# Reading a nanobody interface with a PadR family regulator

The target is a PadR family transcriptional regulator from Caulobacter.

Target sequence: MASKRKPSAAAQTLLAAFLAGPANWRYGYDLTKETKVGAGTLYPLLDRWARQGLLESEWRAADAPGRPARHAYRLTSAGIVFARTWAISPAVVENLKPSMA

Starting nanobody, numbered sequentially rather than by an antibody scheme: QVQLVESGGRLVQTGGSLRLSCAASGDTFSDYSMGWFRQAPGKEREFVAAISGSTGRTYYADSVAGRFTISRDNAKNTVALQMNSLKPEDTAIYYCAAIRLSSSGSLSEYWGQGTQVTVSS

In silico complex, binder last:
Amino acid sequence: MASKRKPSAAAQTLLAAFLAGPANWRYGYDLTKETKVGAGTLYPLLDRWARQGLLESEWRAADAPGRPARHAYRLTSAGIVFARTWAISPAVVENLKPSMA
Amino acid sequence: QVQLVESGGRLVQTGGSLRLSCAASGDTFSDYSMGWFRQAPGKEREFVAAISGSTGRTYYADSVAGRFTISRDNAKNTVALQMNSLKPEDTAIYYCAAIRLSSSGSLSEYWGQGTQVTVSS
């Protein structure tokens, strides 16, 4: 039986980014830029959380000619409770809040 | 399995106070993080407050911070939401939720039936 684990620093950073605007749909590329979490770590986490029911995902049609459809993600209600109540460091959350101006 | 029953919703005046309760039965209550959500007609369900099962730390939506307090009593298997300084915008059906992610990655998610809170001017 696998034991409970504290989320990795990368996972904490991504969850905090979602919590900064939980109603907003996010794309993986934008999240890599915002969080500095590399694609090789980020996309497996997004995929796993979507399969677990912590994220919802949606294929979004291209918003301009020549651009590919992409998965957009946001936290489910269960995902919000999980992200807020799991051991996310306050420092990680503060660093991800947008600065005013 | 966890069963959740909310109670305490009623009509109150703007500026008033109300205490909601959520009684849990079934599985081990202390393993679950608990949350309150609300849904007004024509709107998406939104997060209100959460309390961690493991640490007891509390979290609030910006719209209710400073006015609402979530608490839990593991001996009684209850979660409460104290709502002060109520506004008409707080009118909604309030739902209690219990969330646990197992070590194997399986999500357990339970919801109550909801209790109506109406805040009049």

All structures and outcomes described here are computed predictions, and none is a laboratory measurement.

## CDR1 and CDR2 beside target Thr85, and CDR3 near target Gly53

The first candidate changes the nanobody's Ser33 to Gly in CDR1, and Ile51 to Leu and Ser52 to Asn in CDR2. This yields a binder predicted to grip the target far less firmly than the starting design, which remains the incumbent, the best design so far and the basis for the next candidate.

In the incumbent, both serines rest against Thr85 on a target helix, Ser33 also hydrogen-bonds to it, and Ile51 only grazes it. Glycine has no hydroxyl to offer that bond, which may explain the loss. The candidate cannot be placed reliably on the target, however, and any of the three substitutions could be responsible.

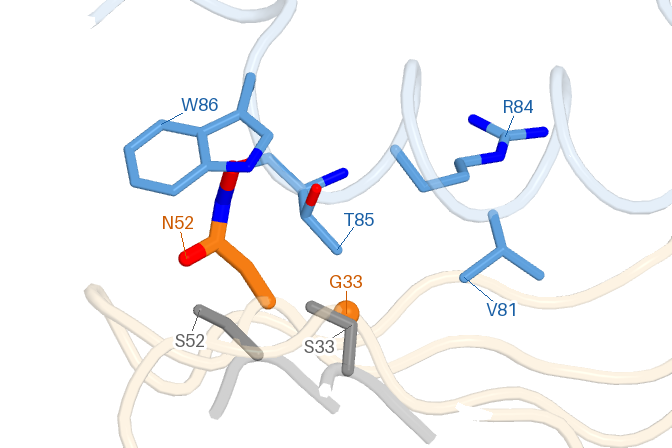
Ser52 to Asn and Ser33 to Gly, with old side chains in gray, new ones in orange, and target Val81, Arg84, Thr85 and Trp86 in blue. Each close-up shows one of several predicted models, with close polar atoms joined by dashes; the text follows the consensus of the predictions, so the two can differ.

With Leu107 to Val in CDR3, predicted engagement with the target fades sharply. Leucine lies against target Gly53 and Ala78, whereas the variant has no dependable binding arrangement. Those target residues are tiny, so the binder must supply the reach, and valine, shorter and branched closer to the backbone, probably cannot.

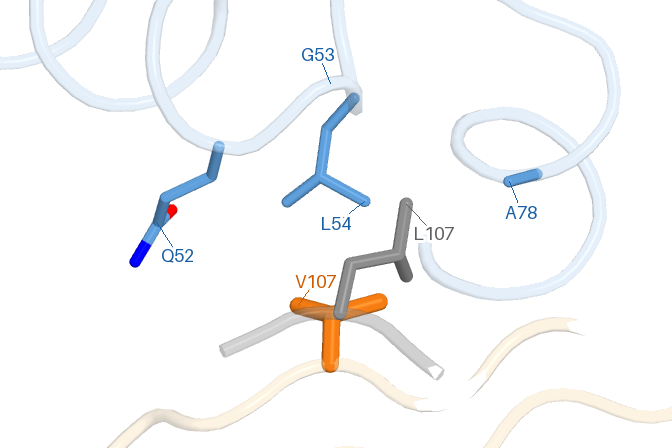
Leu107 to Val, overlaid on the incumbent's pose beside target Gln52, Gly53, Leu54 and Ala78.

After Asp31 to Leu in CDR1, Ser52 to Asp in CDR2 and Gly105 to Ser in CDR3, predicted affinity is greatly reduced. Asp31 only brushes target Lys4, but Ser52 sits against target Thr85, and the Gly105 backbone hydrogen-bonds to target Gln52. The new contacts are uncertain. Aspartate may put a charge where water has poor access, or serine may disfavor a backbone shape that glycine allows.

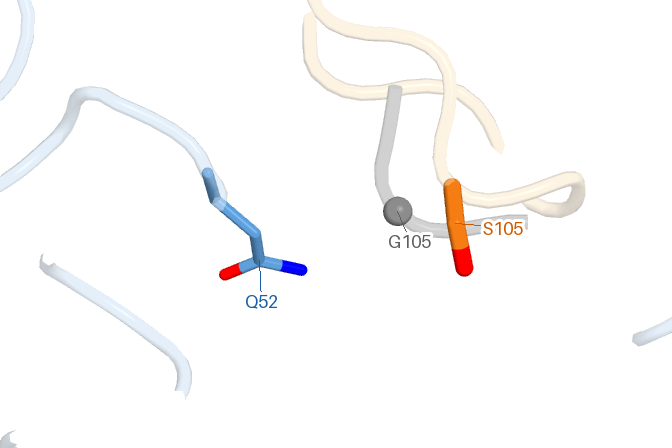
Gly105 to Ser, overlaid on the incumbent's pose next to target Gln52.

Combining Ser33 to Ile, Ile51 to Val and, in CDR3, Leu101 to Phe gives a binder expected to hold the target much less firmly. Isoleucine cannot reproduce the serine hydroxyl's bond to target Thr85, and phenylalanine adds bulk where Leu101 already meets target Phe82. Either could hurt, but no trustworthy complex emerges to distinguish them.

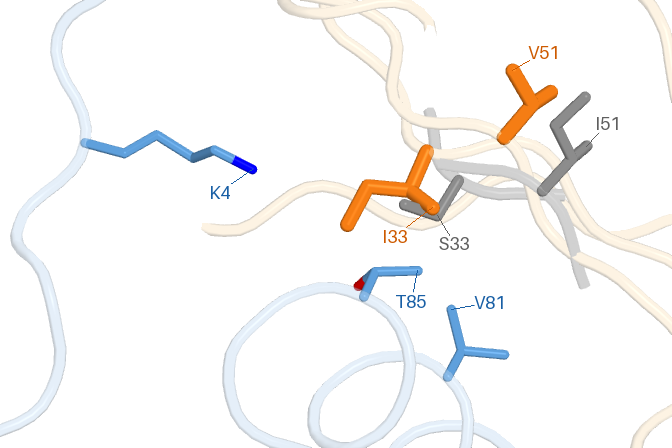
Ser33 to Ile and Ile51 to Val, with target Lys4, Val81 and Thr85.

## CDR3 against target Ala78 and Val81

The Ile99 to Pro variant's modelled engagement falls steeply. Ile99 in CDR3 covers target Ala78 and Val81, a nonpolar pair about one helical turn apart, and with proline the binder finds no convincing position. Proline offers less reach and restricts the backbone, so it may both uncover this patch and distort the loop.

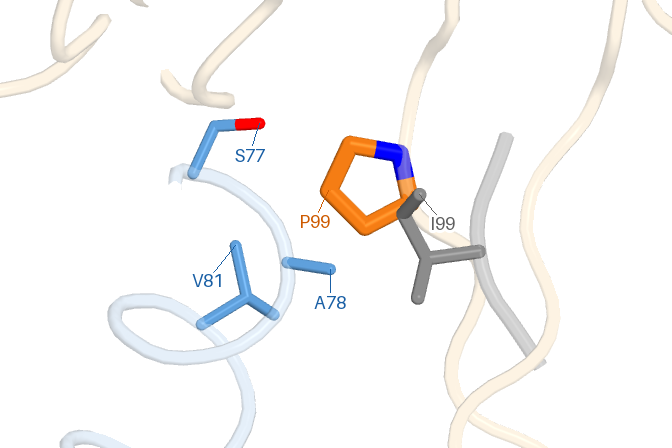
Ile99 to Pro, with target Ser77, Ala78 and Val81.

Computed affinity after Ile99 to Pro, Gly105 to Ser and Leu107 to Phe is much lower. The original residues together touch target Gln52, Gly53, Ala78 and Val81, while their replacements cannot be located with confidence. Proline alone already causes a large predicted loss, so this says little about the other two substitutions, except that they do not rescue it.

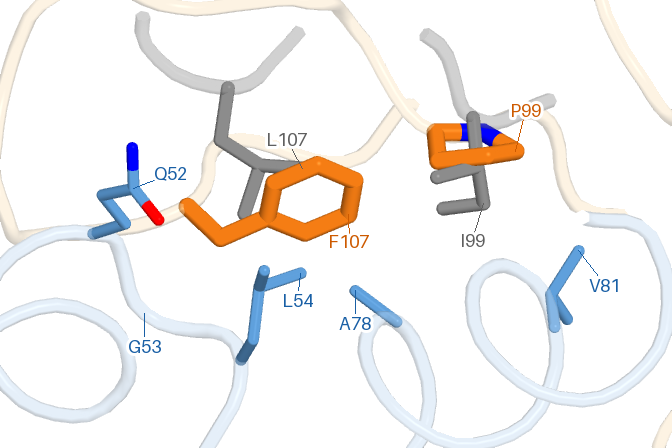
Leu107 to Phe and Ile99 to Pro, overlaid on the incumbent's pose near target Gly53, Ala78 and Val81.

Ile99 to Val, Leu101 to Trp and Glu109 to Leu, all in CDR3, produce a far weaker predicted grip. The incumbent's three side chains cover target Ala78, Val81 and Phe82, but the candidate's placement is unresolved. Valine might leave a gap, tryptophan might crowd its neighbors, and leucine removes a charge, though their effects cannot be separated.

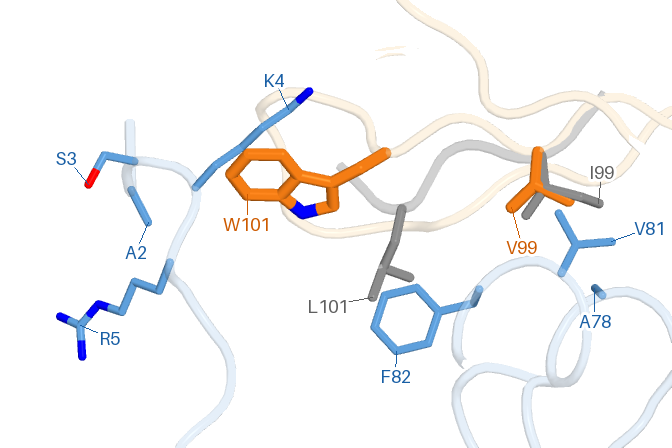
Leu101 to Trp and Ile99 to Val, overlaid on the incumbent's pose near target Ala78, Val81 and Phe82.

With Ile99 to Trp alone, engagement is expected to drop sharply. Isoleucine's contacts with target Ala78 and Val81 give way to no reliable complex. Hydrophobicity appears insufficient here, and the broad indole ring is probably too large for the space.

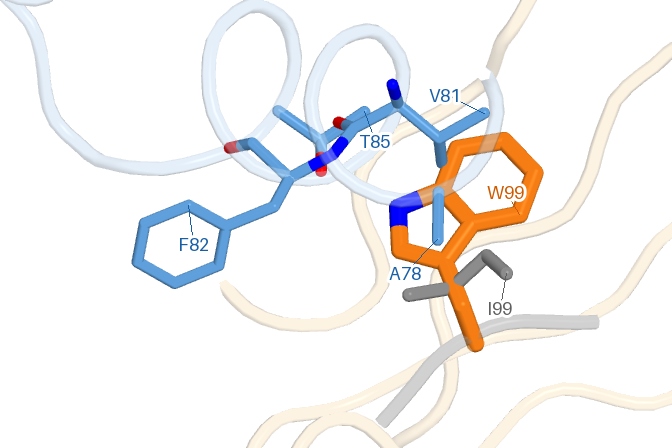
Ile99 to Trp, overlaid on the incumbent's pose with target Ala78, Val81, Phe82 and Thr85.

## CDR2 around target Arg84 and Trp86, and the middle of CDR3

After Asp31 to Leu in CDR1, with Arg57 to Gln and Tyr59 to Thr in CDR2, predicted affinity is improved. This candidate becomes the incumbent, and all three substitutions carry forward.

Asp31 and Arg57 only skim target Lys4 and Pro90, respectively, and their replacements make no consistent contact. Tyr59 lies against target Arg84 and Thr85 and hydrogen-bonds to the Arg84 backbone. The smaller Thr59 concentrates on Arg84, both touching it and hydrogen-bonding to it. A compact hydroxyl side chain may accommodate the long arginine better, although this candidate alone cannot assign the credit.

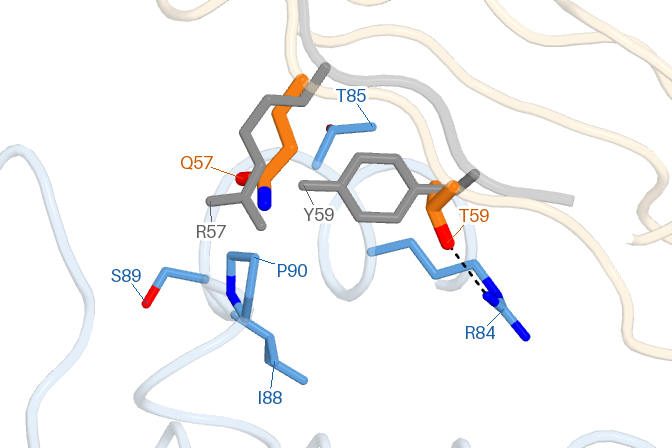
Tyr59 to Thr and Arg57 to Gln, with target Arg84, Thr85 and Pro90.

Ser102 to Ala, Ser103 to Arg and Leu107 to Ile in CDR3 yield a binder predicted to grip far less firmly than the new incumbent. Neither serine has a persistent target partner, whereas Leu107 meets target Gly53 and Ala78. The candidate has no credible docked position. Isoleucine branches near the backbone, as valine does, which makes position 107 a reasonable suspect without clearing the other two.

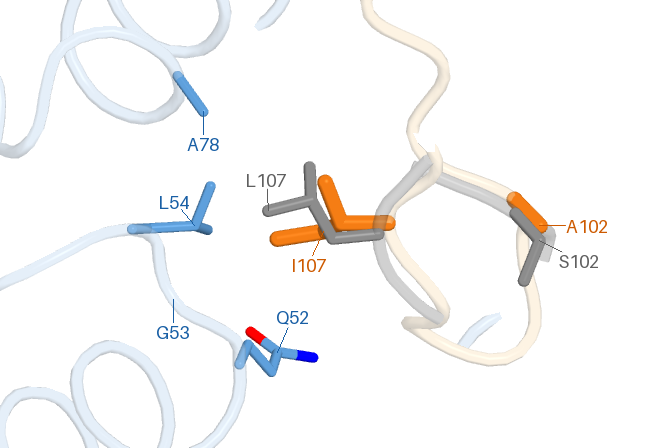
Leu107 to Ile and Ser102 to Ala, overlaid on the incumbent's pose near target Gln52, Gly53, Leu54 and Ala78.

For Ser54 to Arg in CDR2, predicted engagement intensifies, and the variant becomes the incumbent. Serine makes no lasting contact, but arginine reaches target Trp86 and lies against it. Its long chain and flat, positively charged tip are well suited to an aromatic ring. As the only substitution, it earns the credit, probably by extending the interface.

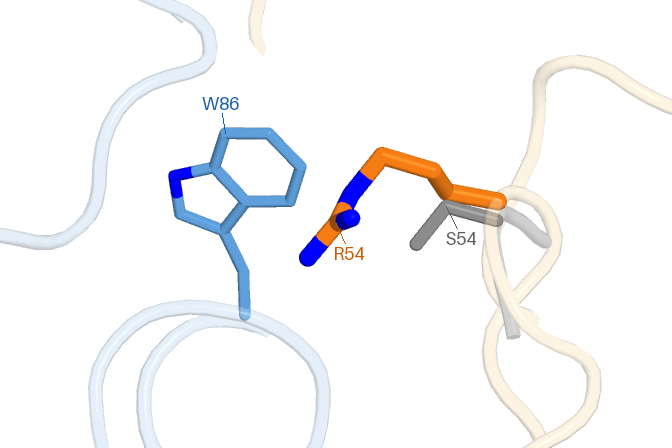
Ser54 to Arg beside target Trp86.

Modelled affinity after Thr59 to Tyr, a return to the starting residue, is greatly reduced. Tyrosine regains its contact with target Thr85 and its bond to the target Arg84 backbone. However, threonine's hydrogen bond to Arg84 disappears, as does one from the backbone of the binder's framework residue Tyr60.

This reversal isolates position 59 and supports a role for threonine in the earlier gain. The ring touches more target residues, yet it seems to keep Arg84 from its more favorable partners.

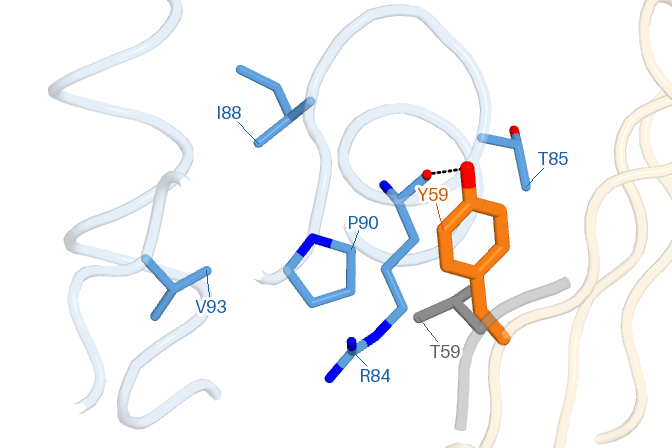
Thr59 to Tyr, with target Arg84, Thr85, Ile88 and Pro90.

## The binder's loops along the target helix from Ser77 to Trp86

Ile99 to Leu gives a binder computed to hold the target much less firmly. Leucine still touches target Ala78 and Val81, but the nanobody shifts, losing the hydrogen bond from its Ser33 to target Thr85 and the contact between its Glu109 and target Ala78. Moving a single methyl branch apparently disturbs the seating of other residues. Alongside proline and tryptophan, this suggests that the site depends on isoleucine's particular shape.

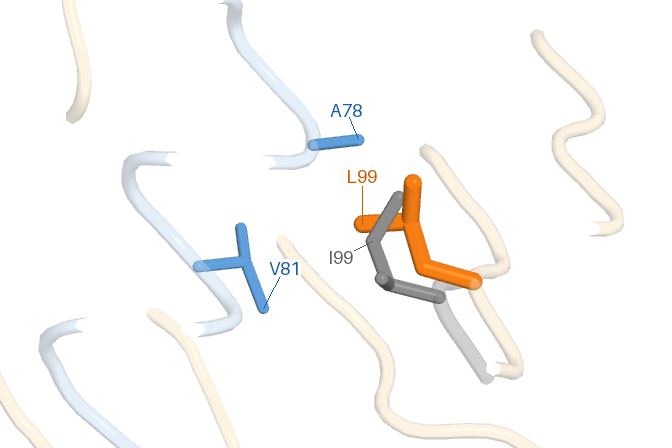
Ile99 to Leu, with target Ala78 and Val81.

With Gln57 to Phe in CDR2, plus Leu101 to Asn and Ser104 to Tyr in CDR3, predicted engagement weakens greatly. Position 57 remains marginal, grazing target Arg84 but no longer Thr85, and position 104 has no stable contact either way. Asn101 still meets target Phe82, though a polar amide is probably a poorer partner for that ring than leucine. The binder also moves, so that Tyr60 loses its bond to target Arg84 and Leu107 leaves target Gly53. No single substitution can be blamed.

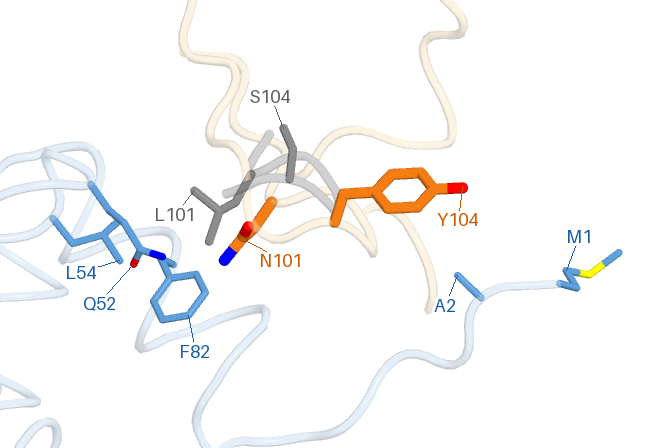
Leu101 to Asn and Ser104 to Tyr, with target Gln52, Leu54 and Phe82.

After Arg54 to Tyr, Thr59 to Ala and Ser103 to Glu, expected affinity is reduced, though less severely. In a shifted complex, Tyr54 gives up arginine's contact with target Trp86 and merely brushes target Ile88 and Pro90. Ala59 still touches target Arg84 but has no hydroxyl to bond with it. Glu103 settles against target Ala91, where serine only skimmed target Ala2 and Ser3. The two CDR2 losses plausibly outweigh that new contact.

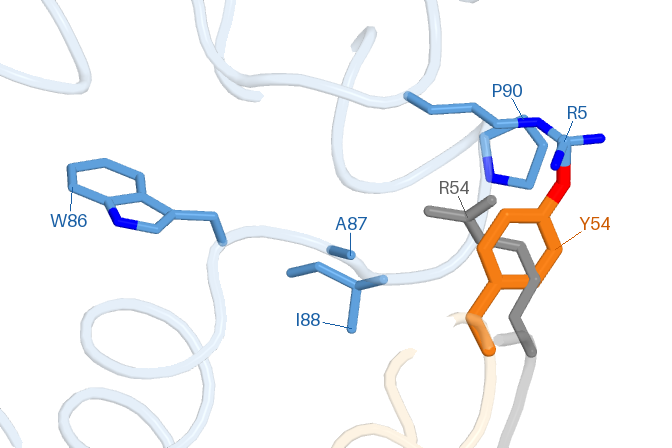
Arg54 to Tyr, with target Trp86, Ile88 and Pro90.

Thr59 to Tyr, Leu101 to Trp and Glu109 to Leu yield a far looser predicted grip. The incumbent's residues contact target Arg84, Phe82 and Ala78, respectively, while the new complex is too uncertain to interpret. Tyrosine at 59 is already very costly alone, so the contribution of the CDR3 pair stays unknown.

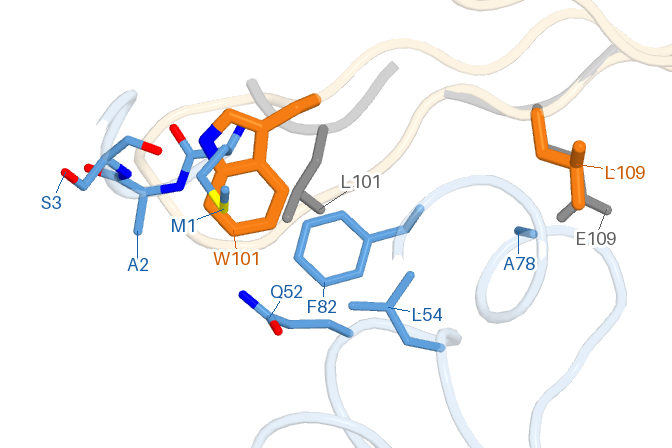
Leu101 to Trp and Glu109 to Leu, overlaid on the incumbent's pose near target Leu54, Ala78 and Phe82.

The Leu107 to Pro variant's computed engagement fades sharply. Proline keeps the contact with target Ala78 and trades target Gly53 for Leu54. The nanobody repositions, taking its Ser33 away from target Thr85 and its Glu109 away from target Ala78. As with valine, a shorter side chain seems unable to stand in for leucine, and proline's rigidity may add to the cost.

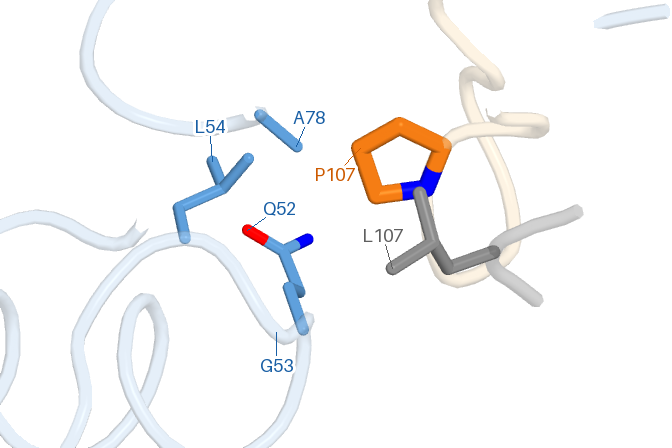
Leu107 to Pro, with target Gln52, Gly53, Leu54 and Ala78.

Predicted affinity after Ile99 to Leu, Ser103 to Tyr and Glu109 to Leu is much reduced. Leu99 adds target Phe82 to the position's existing partners, Leu109 adds target Ser77, and Tyr103 loses serine's faint touch on the target's N-terminus. As the binder shifts, Leu107 leaves target Gly53 but gains target Leu54 and Phe82, plus a backbone-to-backbone hydrogen bond with target Gln52. Meanwhile, the binder's Leu101 comes off Phe82.

These mixed changes do not readily explain so large a loss. The outcome does agree with that of Ile99 to Leu alone, and it shows that new contacts need not mean a better design.

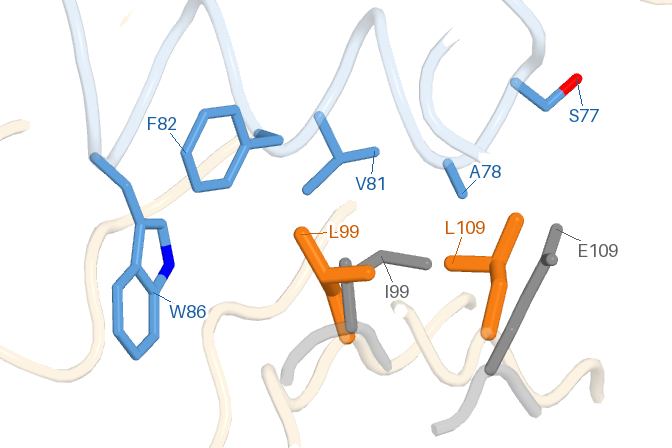
Ile99 to Leu and Glu109 to Leu, with target Ser77, Ala78, Val81 and Phe82.

## The whole interface

The best design overall carries Asp31 to Leu, Ser54 to Arg, Arg57 to Gln and Tyr59 to Thr. It is predicted to bind far better than the starting nanobody, and its interface is modelled with confidence.

Final sequence: QVQLVESGGRLVQTGGSLRLSCAASGDTFSLYSMGWFRQAPGKEREFVAAISGRTGQTTYADSVAGRFTISRDNAKNTVALQMNSLKPEDTAIYYCAAIRLSSSGSLSEYWGQGTQVTVSS

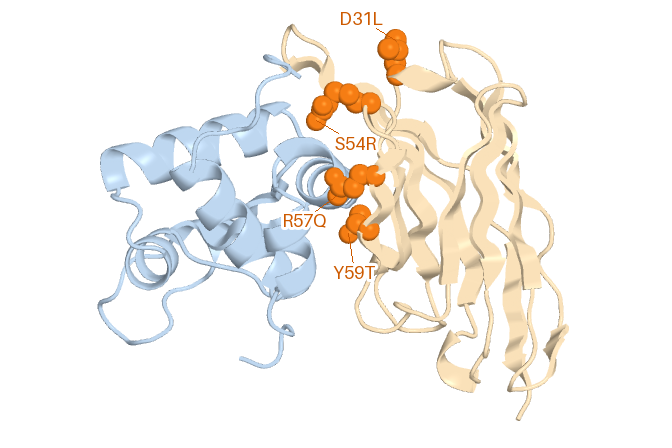
The final complex, with the target in pale blue, the binder in pale orange and the side chains that differ from the start as orange spheres.

The predictions favor a binder that covers the target helix from Ser77 to Trp86 with closely fitted aliphatic side chains in CDR3. These are Ile99 on target Ala78 and Val81, Leu107 on target Gly53 and Ala78, and Leu101 on target Phe82. Single substitutions support the first two, while Leu101 is changed only in combination.

In CDR2, the predictions favor a small hydroxyl residue, Thr59, which bonds to target Arg84 alongside the binder's Tyr60 backbone, and a long Arg54 that reaches target Trp86. The binder also keeps Ser33 bonded to target Thr85 and Glu109 against target Ala78, though neither is tested alone. Its framework supplies contacts whose residues are never varied: Phe37, Phe47 and Trp111 lie along the same helix, and Glu44 forms a salt bridge with target Arg74.

The predictions argue against proline, tryptophan or even leucine at binder position 99, shorter side chains at 107, and tyrosine at 59. They favor preserving the shape of CDR3 while refining how CDR2 meets target Arg84 and Trp86.